# Minibinder substitutions against phosphoribosylglycinamide formyltransferase

The target was phosphoribosylglycinamide formyltransferase from Campylobacterales.

Target sequence: MVVKKLAVLFSGSGSNLEAILQKLHGKVFGETKIEVVLTLSNKADAGGIAKAAKFGLQSVILNHKDFASREEFDAALVREIEKSGAELTVLAGFMRILTPVFTSRVRAINLHPSLLPLFKGAHA

Starting binder sequence: DPVTFSMTRRVDENGNVTVTVKAENGDILTVNDMTLAQSERFAERVRRRGGRMTADELEDILEEVMAQ

Here is the predicted structure of the unmutated complex.
Amino acid sequence: MVVKKLAVLFSGSGSNLEAILQKLHGKVFGETKIEVVLTLSNKADAGGIAKAAKFGLQSVILNHKDFASREEFDAALVREIEKSGAELTVLAGFMRILTPVFTSRVRAINLHPSLLPLFKGAHA
Amino acid sequence: DPVTFSMTRRVDENGNVTVTVKAENGDILTVNDMTLAQSERFAERVRRRGGRMTADELEDILEEVMAQ
Repeated sequence: MVVKKLAVLFSGSGSNLEAILQKLHGKVFGETKIEVVLTLSNKADAGGIAKAAKFGLQSVILNHKDFASREEFDAALVREIEKSGAELTVLAGFMRILTPVFTSRVRAINLHPSLLPLFKGAHA
Repeated sequence: DPVTFSMTRRVDENGNVTVTVKAENGDILTVNDMTLAQSERFAERVRRRGGRMTADELEDILEEVMAQ
């Protein structure tokens, strides 16, 4: 049994986040278990926070306005993702353009729920 | 500093709009869960500025449009 650890980043209502949690979190596909180990929002008022809480996930909140630069915010994102142990990051309505500080260190995808069947076969 | 953004929109079979915004340096932001009305408001806000703004301004506009 191999556990694949995901982080999910979101900024808003979290409809895509909720679909990911419903369809993937805690589920086994072949010999792989998918586990969402981090949900993170840059907005404290994002509706997705309550949706993650229904699955037992307390979201990390990193407000980009608390950082002096875009790069410092991205470095904080990387630190949270690395601390979580996530191996793949899913951008699920995350409304921040990311710099090479993030993109050079984090494997990330934009995932719509309609593509979830394809996701389970990508890295087995 | 302001940069130029270009935008494309695609509508799926369920009427949901995906908007892709591309900076002149090639950086991309994709938003998958807009309504058609939200996408039209976002496009108009960007067009009024000639597609030229900071990344922060673009993201603020996006947040305002999506909060409706």

All structures and binding changes here were predicted by computation, and none was measured.

## Mutant 1

Changing binder Val31 to Phe and Asn32 to Asp, both in strand 3, was expected to enhance affinity. Val31 had made no lasting contact, whereas the larger aromatic ring lay against target Gly93, Phe94 and Met95. Binder position 32 switched from target His112 to Asn110, and binder Ile28 gained a backbone hydrogen bond with target Leu98. Added nonpolar burial plausibly helped, although neither substitution was isolated. This mutant became the reference, the design to build on and compare against.

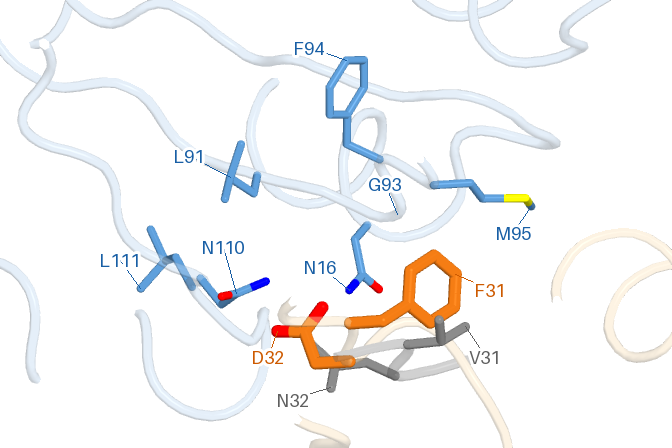
Binder Val31 to Phe and Asn32 to Asp, old side chains gray and new ones orange, with target residues including Phe94, Met95 and Asn110 in blue. Only one of the repeated predictions is pictured each time, with dashes for its possible hydrogen bonds; the text follows the consensus of the predictions, so the two can differ.

## Mutant 2

With binder Asn25 to Leu and Leu29 to Pro, computed binding went down sharply. No reliable complex emerged. Asn25, in a loop, had only grazed target Pro100, but Leu29 in strand 3 had rested on target Met95 and Ile97. Proline lacks an amide hydrogen and may have distorted that strand.

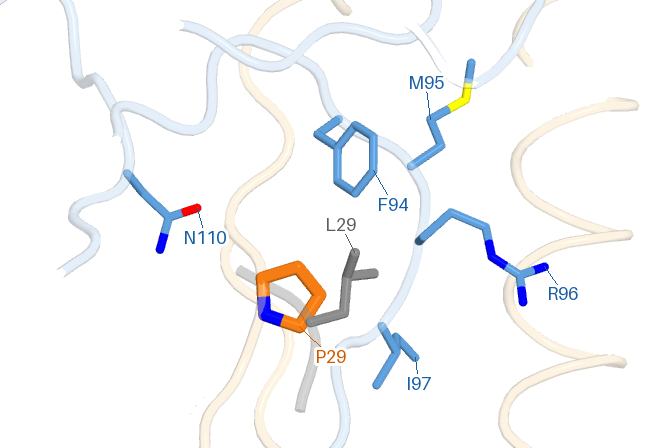
Binder Leu29 to Pro near target Met95 and Ile97.

## Mutant 3

The binder carrying Phe31 to Thr, Asp32 to Leu and Asp33 to Ile ranked lower. Small, polar threonine kept none of the ring's contacts with target Gly93, Phe94 and Met95, a likely cost. The binder moved, bringing its Leu32 onto target Gly93 and taking its Phe5 and Asp27 off target Ile97.

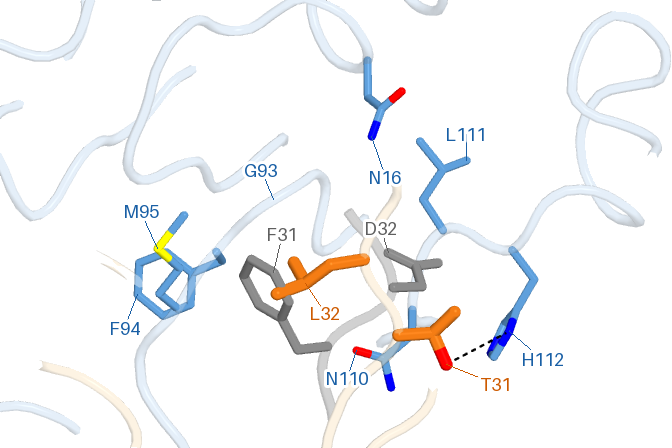
Binder Phe31 to Thr and Asp32 to Leu beside target Gly93, Phe94, Met95 and Asn110.

## Mutant 4

Binder Thr30 to Val and Asp60 to Ala were together predicted to be harmless, ranking about level. Valine, similar in shape to threonine, stayed against target Asn110 and added a hydrogen bond to it from the backbone. Binder position 60, in helix 2, had no stable target contact either way. The reference was kept.

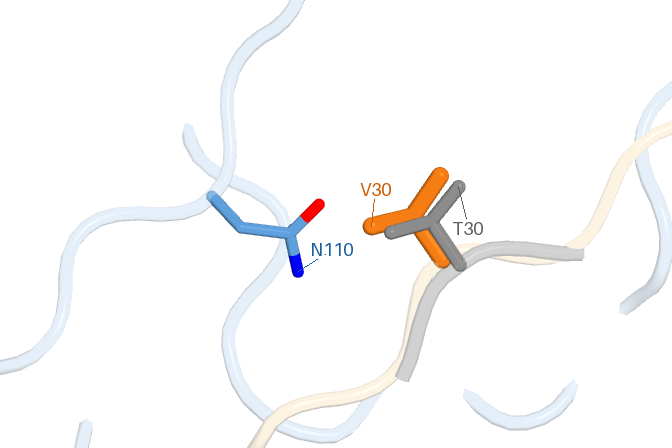
Binder Thr30 to Val next to target Asn110.

## Mutant 5

Combining binder Leu29 to Ser, Asp56 to Glu and Glu59 to Lys was expected to reduce affinity greatly. The binder could not be placed reliably. In helix 2, Asp56 had formed a salt bridge with target Arg70, and Glu59 with target Arg70 and Arg96. Lysine probably repelled these arginines, while serine offered little cover for target Met95 and Ile97.

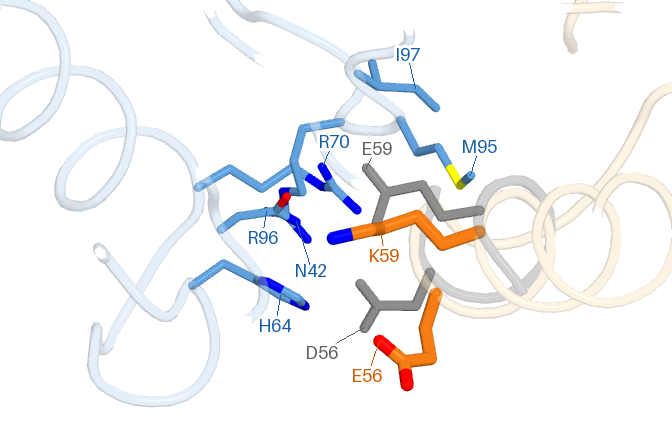
Binder Asp56 to Glu and Glu59 to Lys, overlaid on the reference pose near target Arg70 and Arg96.

## Mutant 6

Computed binding went down with binder Leu29 to Lys and Glu59 to Asn. In a shifted pose, Lys29 touched target Ile97 but no longer Met95. Binder Asn59 preserved the hydrogen bond to the backbone of target Ile97 but, being neutral, lost both salt bridges. That hydrogen bond was apparently insufficient to offset the lost charge and packing.

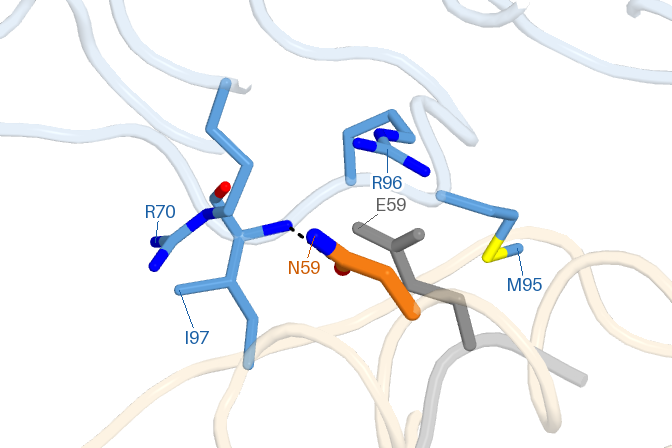
Binder Glu59 to Asn with target Arg70, Arg96 and Ile97.

## Mutant 7

The binder pair Asn14 to Ser and Leu62 to Asn was predicted to be very harmful. It yielded no dependable bound structure. Loop residue Asn14 had lacked a consistent target contact, so the likelier cause was in helix 2, where a polar amide replaced the leucine lying against target Met95.

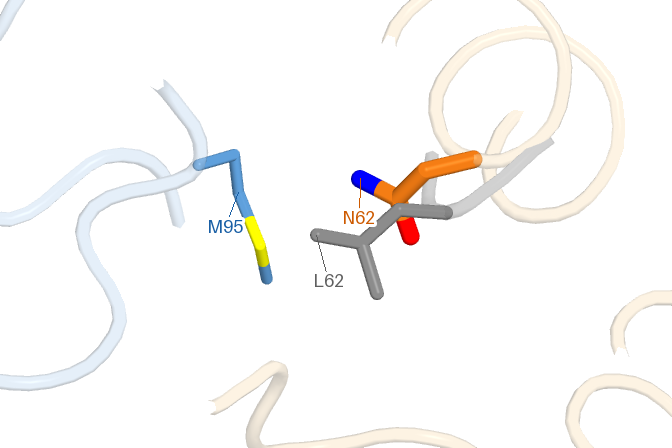
Binder Leu62 to Asn beside target Met95.

## Mutant 8

With binder Val3 to Leu, Arg10 to Glu and Asp60 to Ala, computed binding went up. None of these positions, in a loop, strand 1 and helix 2 respectively, steadily touched the target before or after. Binder Glu63 even lost its packing against target Met95, so the contacts did not explain the gain. All three substitutions entered the reference.

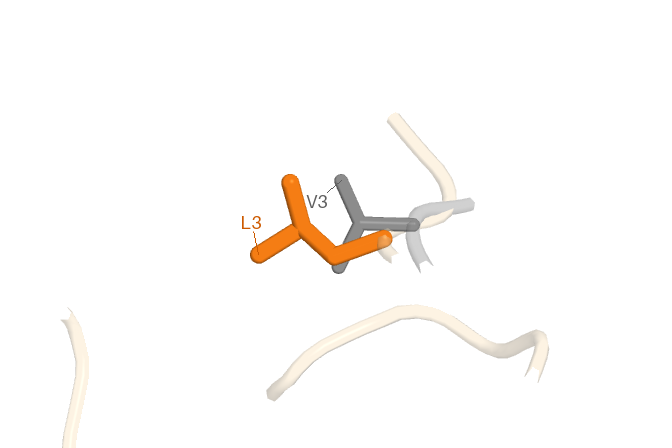
Binder Val3 to Leu, with no target residue near enough to draw.

## Mutant 9

Changing binder Leu29 to Tyr and Glu63 to Ser gave a mutant that ranked far lower. Tyrosine retained target Ile97 but lost Met95, and serine gave up the salt bridge from helix 2 to target Lys43. The binder also moved, perhaps because the bulky ring fitted poorly where leucine had been.

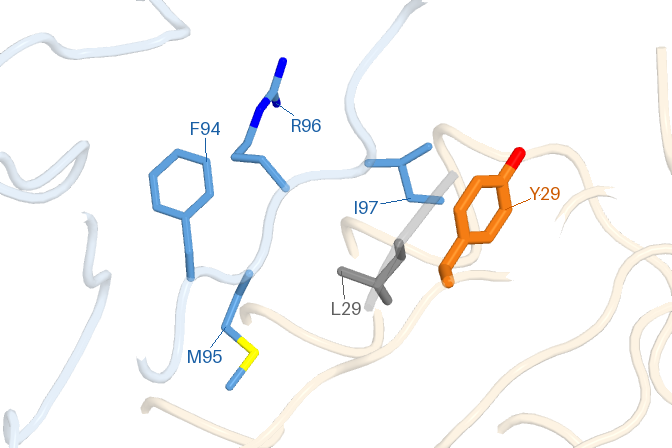
Binder Leu29 to Tyr near target Met95 and Ile97.

## Mutant 10

Binder Asp33 to Gly with Leu58 to Ala was expected to reduce affinity substantially. No trustworthy pose was found. Asp33 in strand 3 had touched target Gly93, and Leu58 in helix 2 had leaned on target Ile97. Shortening the leucine may have left a hydrophobic gap, though glycine could also have loosened the strand.

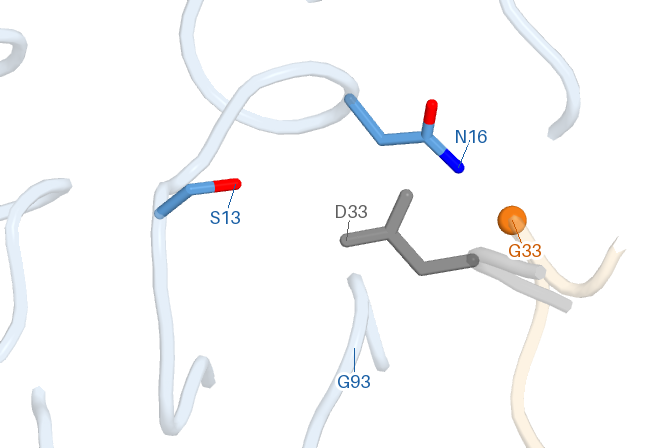
Binder Asp33 to Gly, superimposed on the reference pose by target Ser13, Asn16 and Gly93.

## Mutant 11

Computed binding fell steeply with binder Asn16 to Leu and Asp32 to Gln. The binder's Asn16, in strand 2, had hydrogen-bonded to target His112 and Ser114, which a leucine side chain cannot do. The longer Gln32 lost the hydrogen bond to target Asn110 and merely brushed it. Either polar loss could have contributed.

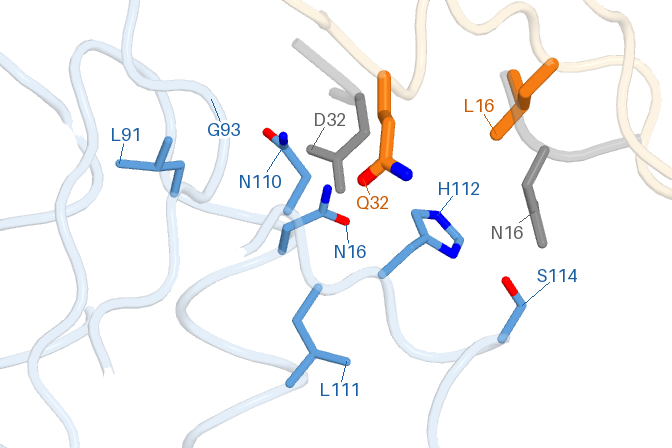
Binder Asn16 to Leu and Asp32 to Gln with target Asn110, His112 and Ser114.

## Mutant 12

Together, binder Thr30 to Glu, Glu59 to Met and Glu63 to Asp were predicted to be severely harmful. The binding arrangement became uncertain. Methionine could not form salt bridges with target Arg70 and Arg96, and aspartate may have fallen short of target Lys43. The new charge beside target Asn110 was another possible cost.

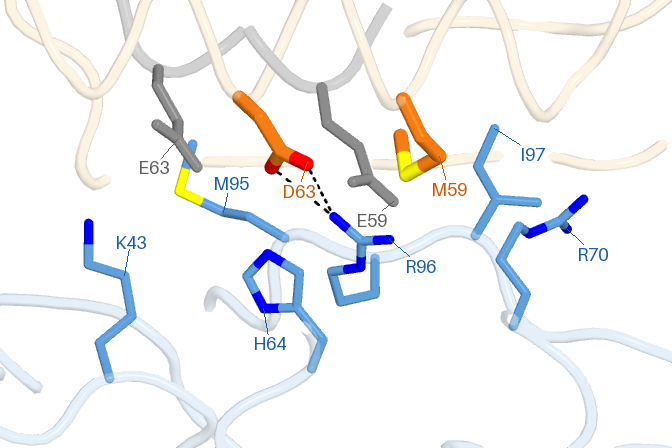
Binder Glu59 to Met and Glu63 to Asp near target Lys43, Arg70 and Arg96.

## Mutant 13

The mutant with binder Asp32 to Ser and Leu58 to Glu ranked much lower. It had no convincing docked position. Putting a carboxylate against nonpolar target Ile97 was probably costly, and the shorter serine might not have maintained the hydrogen bond to target Asn110.

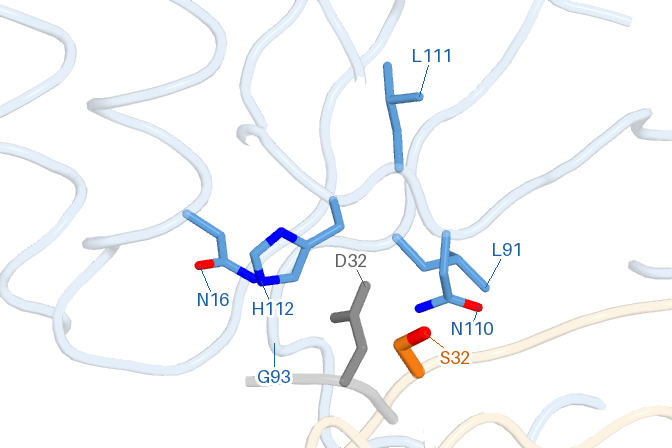
Binder Asp32 to Ser, overlaid on the reference pose near target Asn16, Gly93 and Asn110.

## Mutant 14

Binder Asn16 to Val, Phe31 to Tyr and Glu59 to Ile were expected to reduce affinity markedly. Valine exchanged hydrogen bonds for packing alone, against target His112 and Leu115, and tyrosine lost target Phe94. Isoleucine lay along target Met95, Arg96 and Ile97 without glutamate's salt bridges or hydrogen bond. Binder Asp27 replaced Asp56 as a partner of target Arg70, but packing seemingly could not make up for the other polar losses.

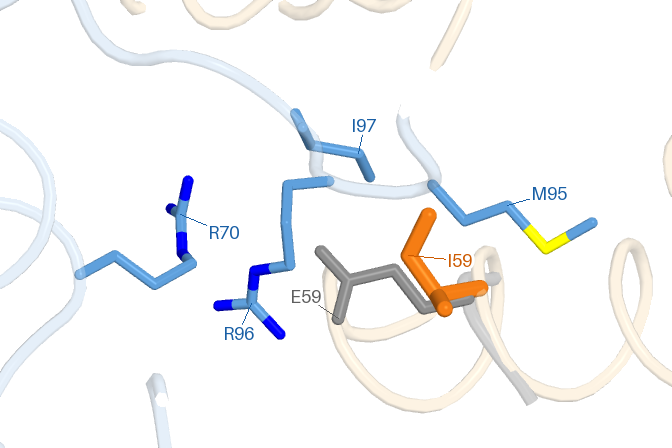
Binder Glu59 to Ile beside target Arg70, Met95, Arg96 and Ile97.

## Mutant 15

After binder Asp32 to Leu and Asp33 to Ile, computed binding went far down. Leucine lost the hydrogen bond to target Asn110, and isoleucine settled on target Asn110, Leu111 and His112 as the binder shifted. Binder Asp27 left target Ile97 and Thr99. Binder Phe31 was retained, unlike in mutant 3, so this hydrophobic pair was unfavorable even with the ring present.

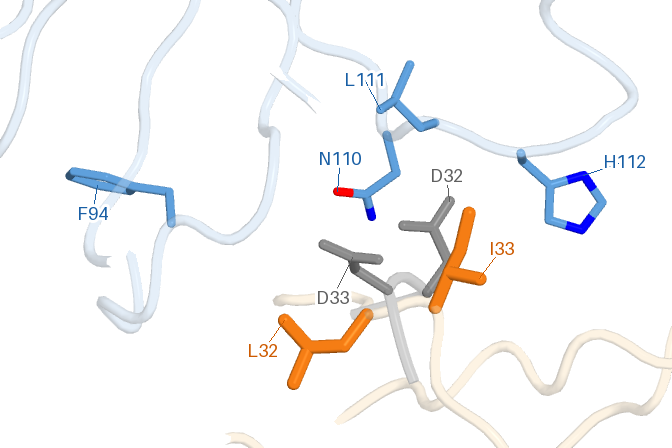
Binder Asp32 to Leu and Asp33 to Ile near target Asn110 and His112, with the old binder laid onto the new pose.

## Mutant 16

Pairing binder Gly26 to Met with Met66 to Gly was predicted to be highly harmful. The new methionine in strand 3 found no stable partner, while helix 2 lost a contact with target Met95. The pose changed, and binder Asn16 lost its hydrogen bonds. Glycine may have both uncovered target Met95 and weakened the helix.

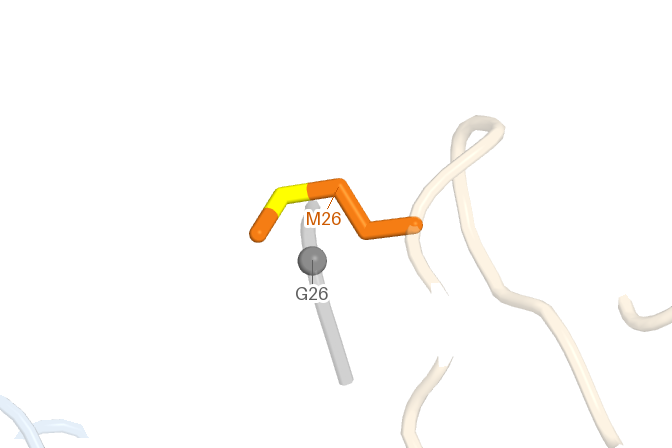
Binder Gly26 to Met, with the old binder overlaid on the new pose and no target residue close enough to show.

## Mutant 17

A far lower rank followed binder Asp27 to Arg, Asp32 to Val and Met66 to Ile. Arginine touched target Pro100 instead of Ile97 and Thr99, and valine lost the hydrogen bond to target Asn110, though isoleucine still reached target Met95. The backbone bond between binder Ile28 and target Leu98 also disappeared, suggesting that strand 3 was less well seated.

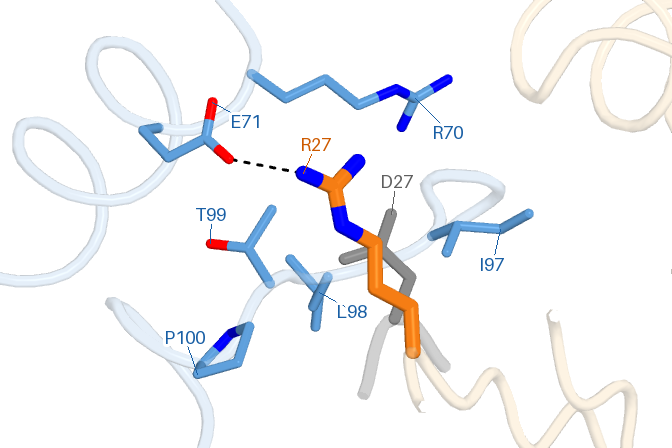
Binder Asp27 to Arg with target Arg70, Ile97, Thr99 and Pro100.

## Mutant 18

Binder Ala55 to Phe and Leu62 to Ile, both in helix 2, were expected to reduce affinity greatly. No credible complex resulted. Alanine had sat against target Arg70, where a phenyl ring may have lacked room. Isoleucine, which branches nearer the backbone than leucine, might also have fitted target Met95 less well.

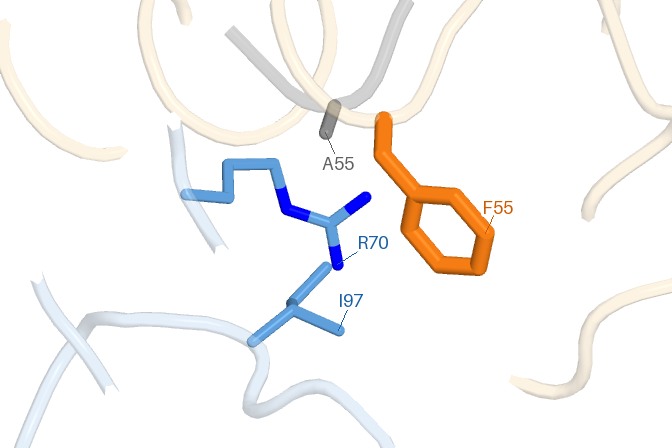
Binder Ala55 to Phe beside target Arg70 and Ile97.

## Mutant 19

The binder carrying Val21 to Ala and Asp33 to Gly ranked higher. Position 21, in strand 2, had no lasting target contact in either form. Gly33 left target Gly93 and only skimmed target Asn16, but neighboring binder Asp32 gained hydrogen bonds to target Asn16 and the Gly93 backbone, perhaps helped by glycine's flexibility. Binder Ala55 reached target Ile97 as binder Phe5 left it. The result also suggested Leu58 to Ala as the main liability in mutant 10. Ala21 and Gly33 were carried forward.

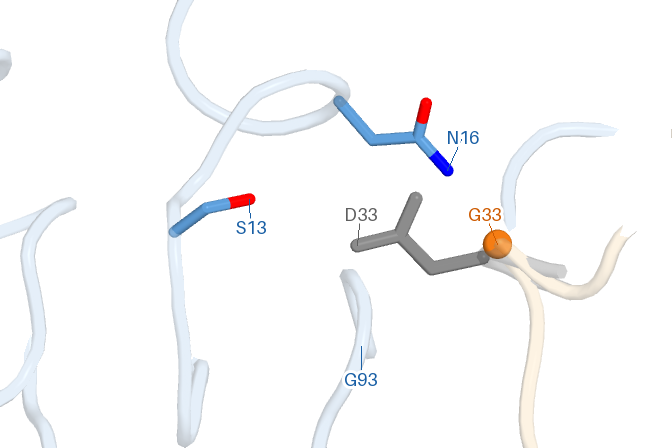
Binder Asp33 to Gly near target Ser13, Asn16 and Gly93.

## Final design and what the predictions favored

Mutant 19 was the best overall and ranked far higher than the start. It carried Val3 to Leu, Arg10 to Glu, Val21 to Ala, Val31 to Phe, Asn32 to Asp, Asp33 to Gly and Asp60 to Ala, and its interface was predicted with confidence.

Final binder sequence: DPLTFSMTREVDENGNVTVTAKAENGDILTFDGMTLAQSERFAERVRRRGGRMTADELEAILEEVMAQ

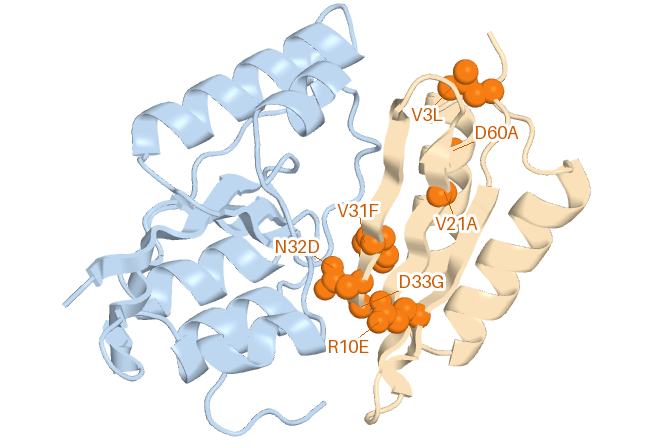
The whole final complex, with the target pale blue, the binder pale orange and side chains that differ from the start as orange spheres.

Because substitutions came in groups, preferences at single positions remained inferences. The predictions favored hydrophobic cover for target Phe94, Met95 and Ile97, supplied by binder Leu29 and an aromatic Phe31 in strand 3, and by Leu58, Leu62 and Met66 in helix 2. Binder Asp27 lay against target Ile97 and Thr99, beside the backbone hydrogen bond from binder Ile28 to target Leu98.

Around that patch, they favored acidic side chains: binder Asp56 and Glu59 for target Arg70, Glu59 also for target Arg96, and Glu63 for target Lys43. Binder position 32 suited a hydrogen-bonding aspartate, position 30 accepted threonine or valine, and small residues fitted positions 33 and 55.

The predictions disfavored mutants that put proline in strand 3, removed or reversed the charge of binder Glu59, replaced binder Asp32, crowded target Arg70, or made the binder's hydrophobic contact residues small or polar.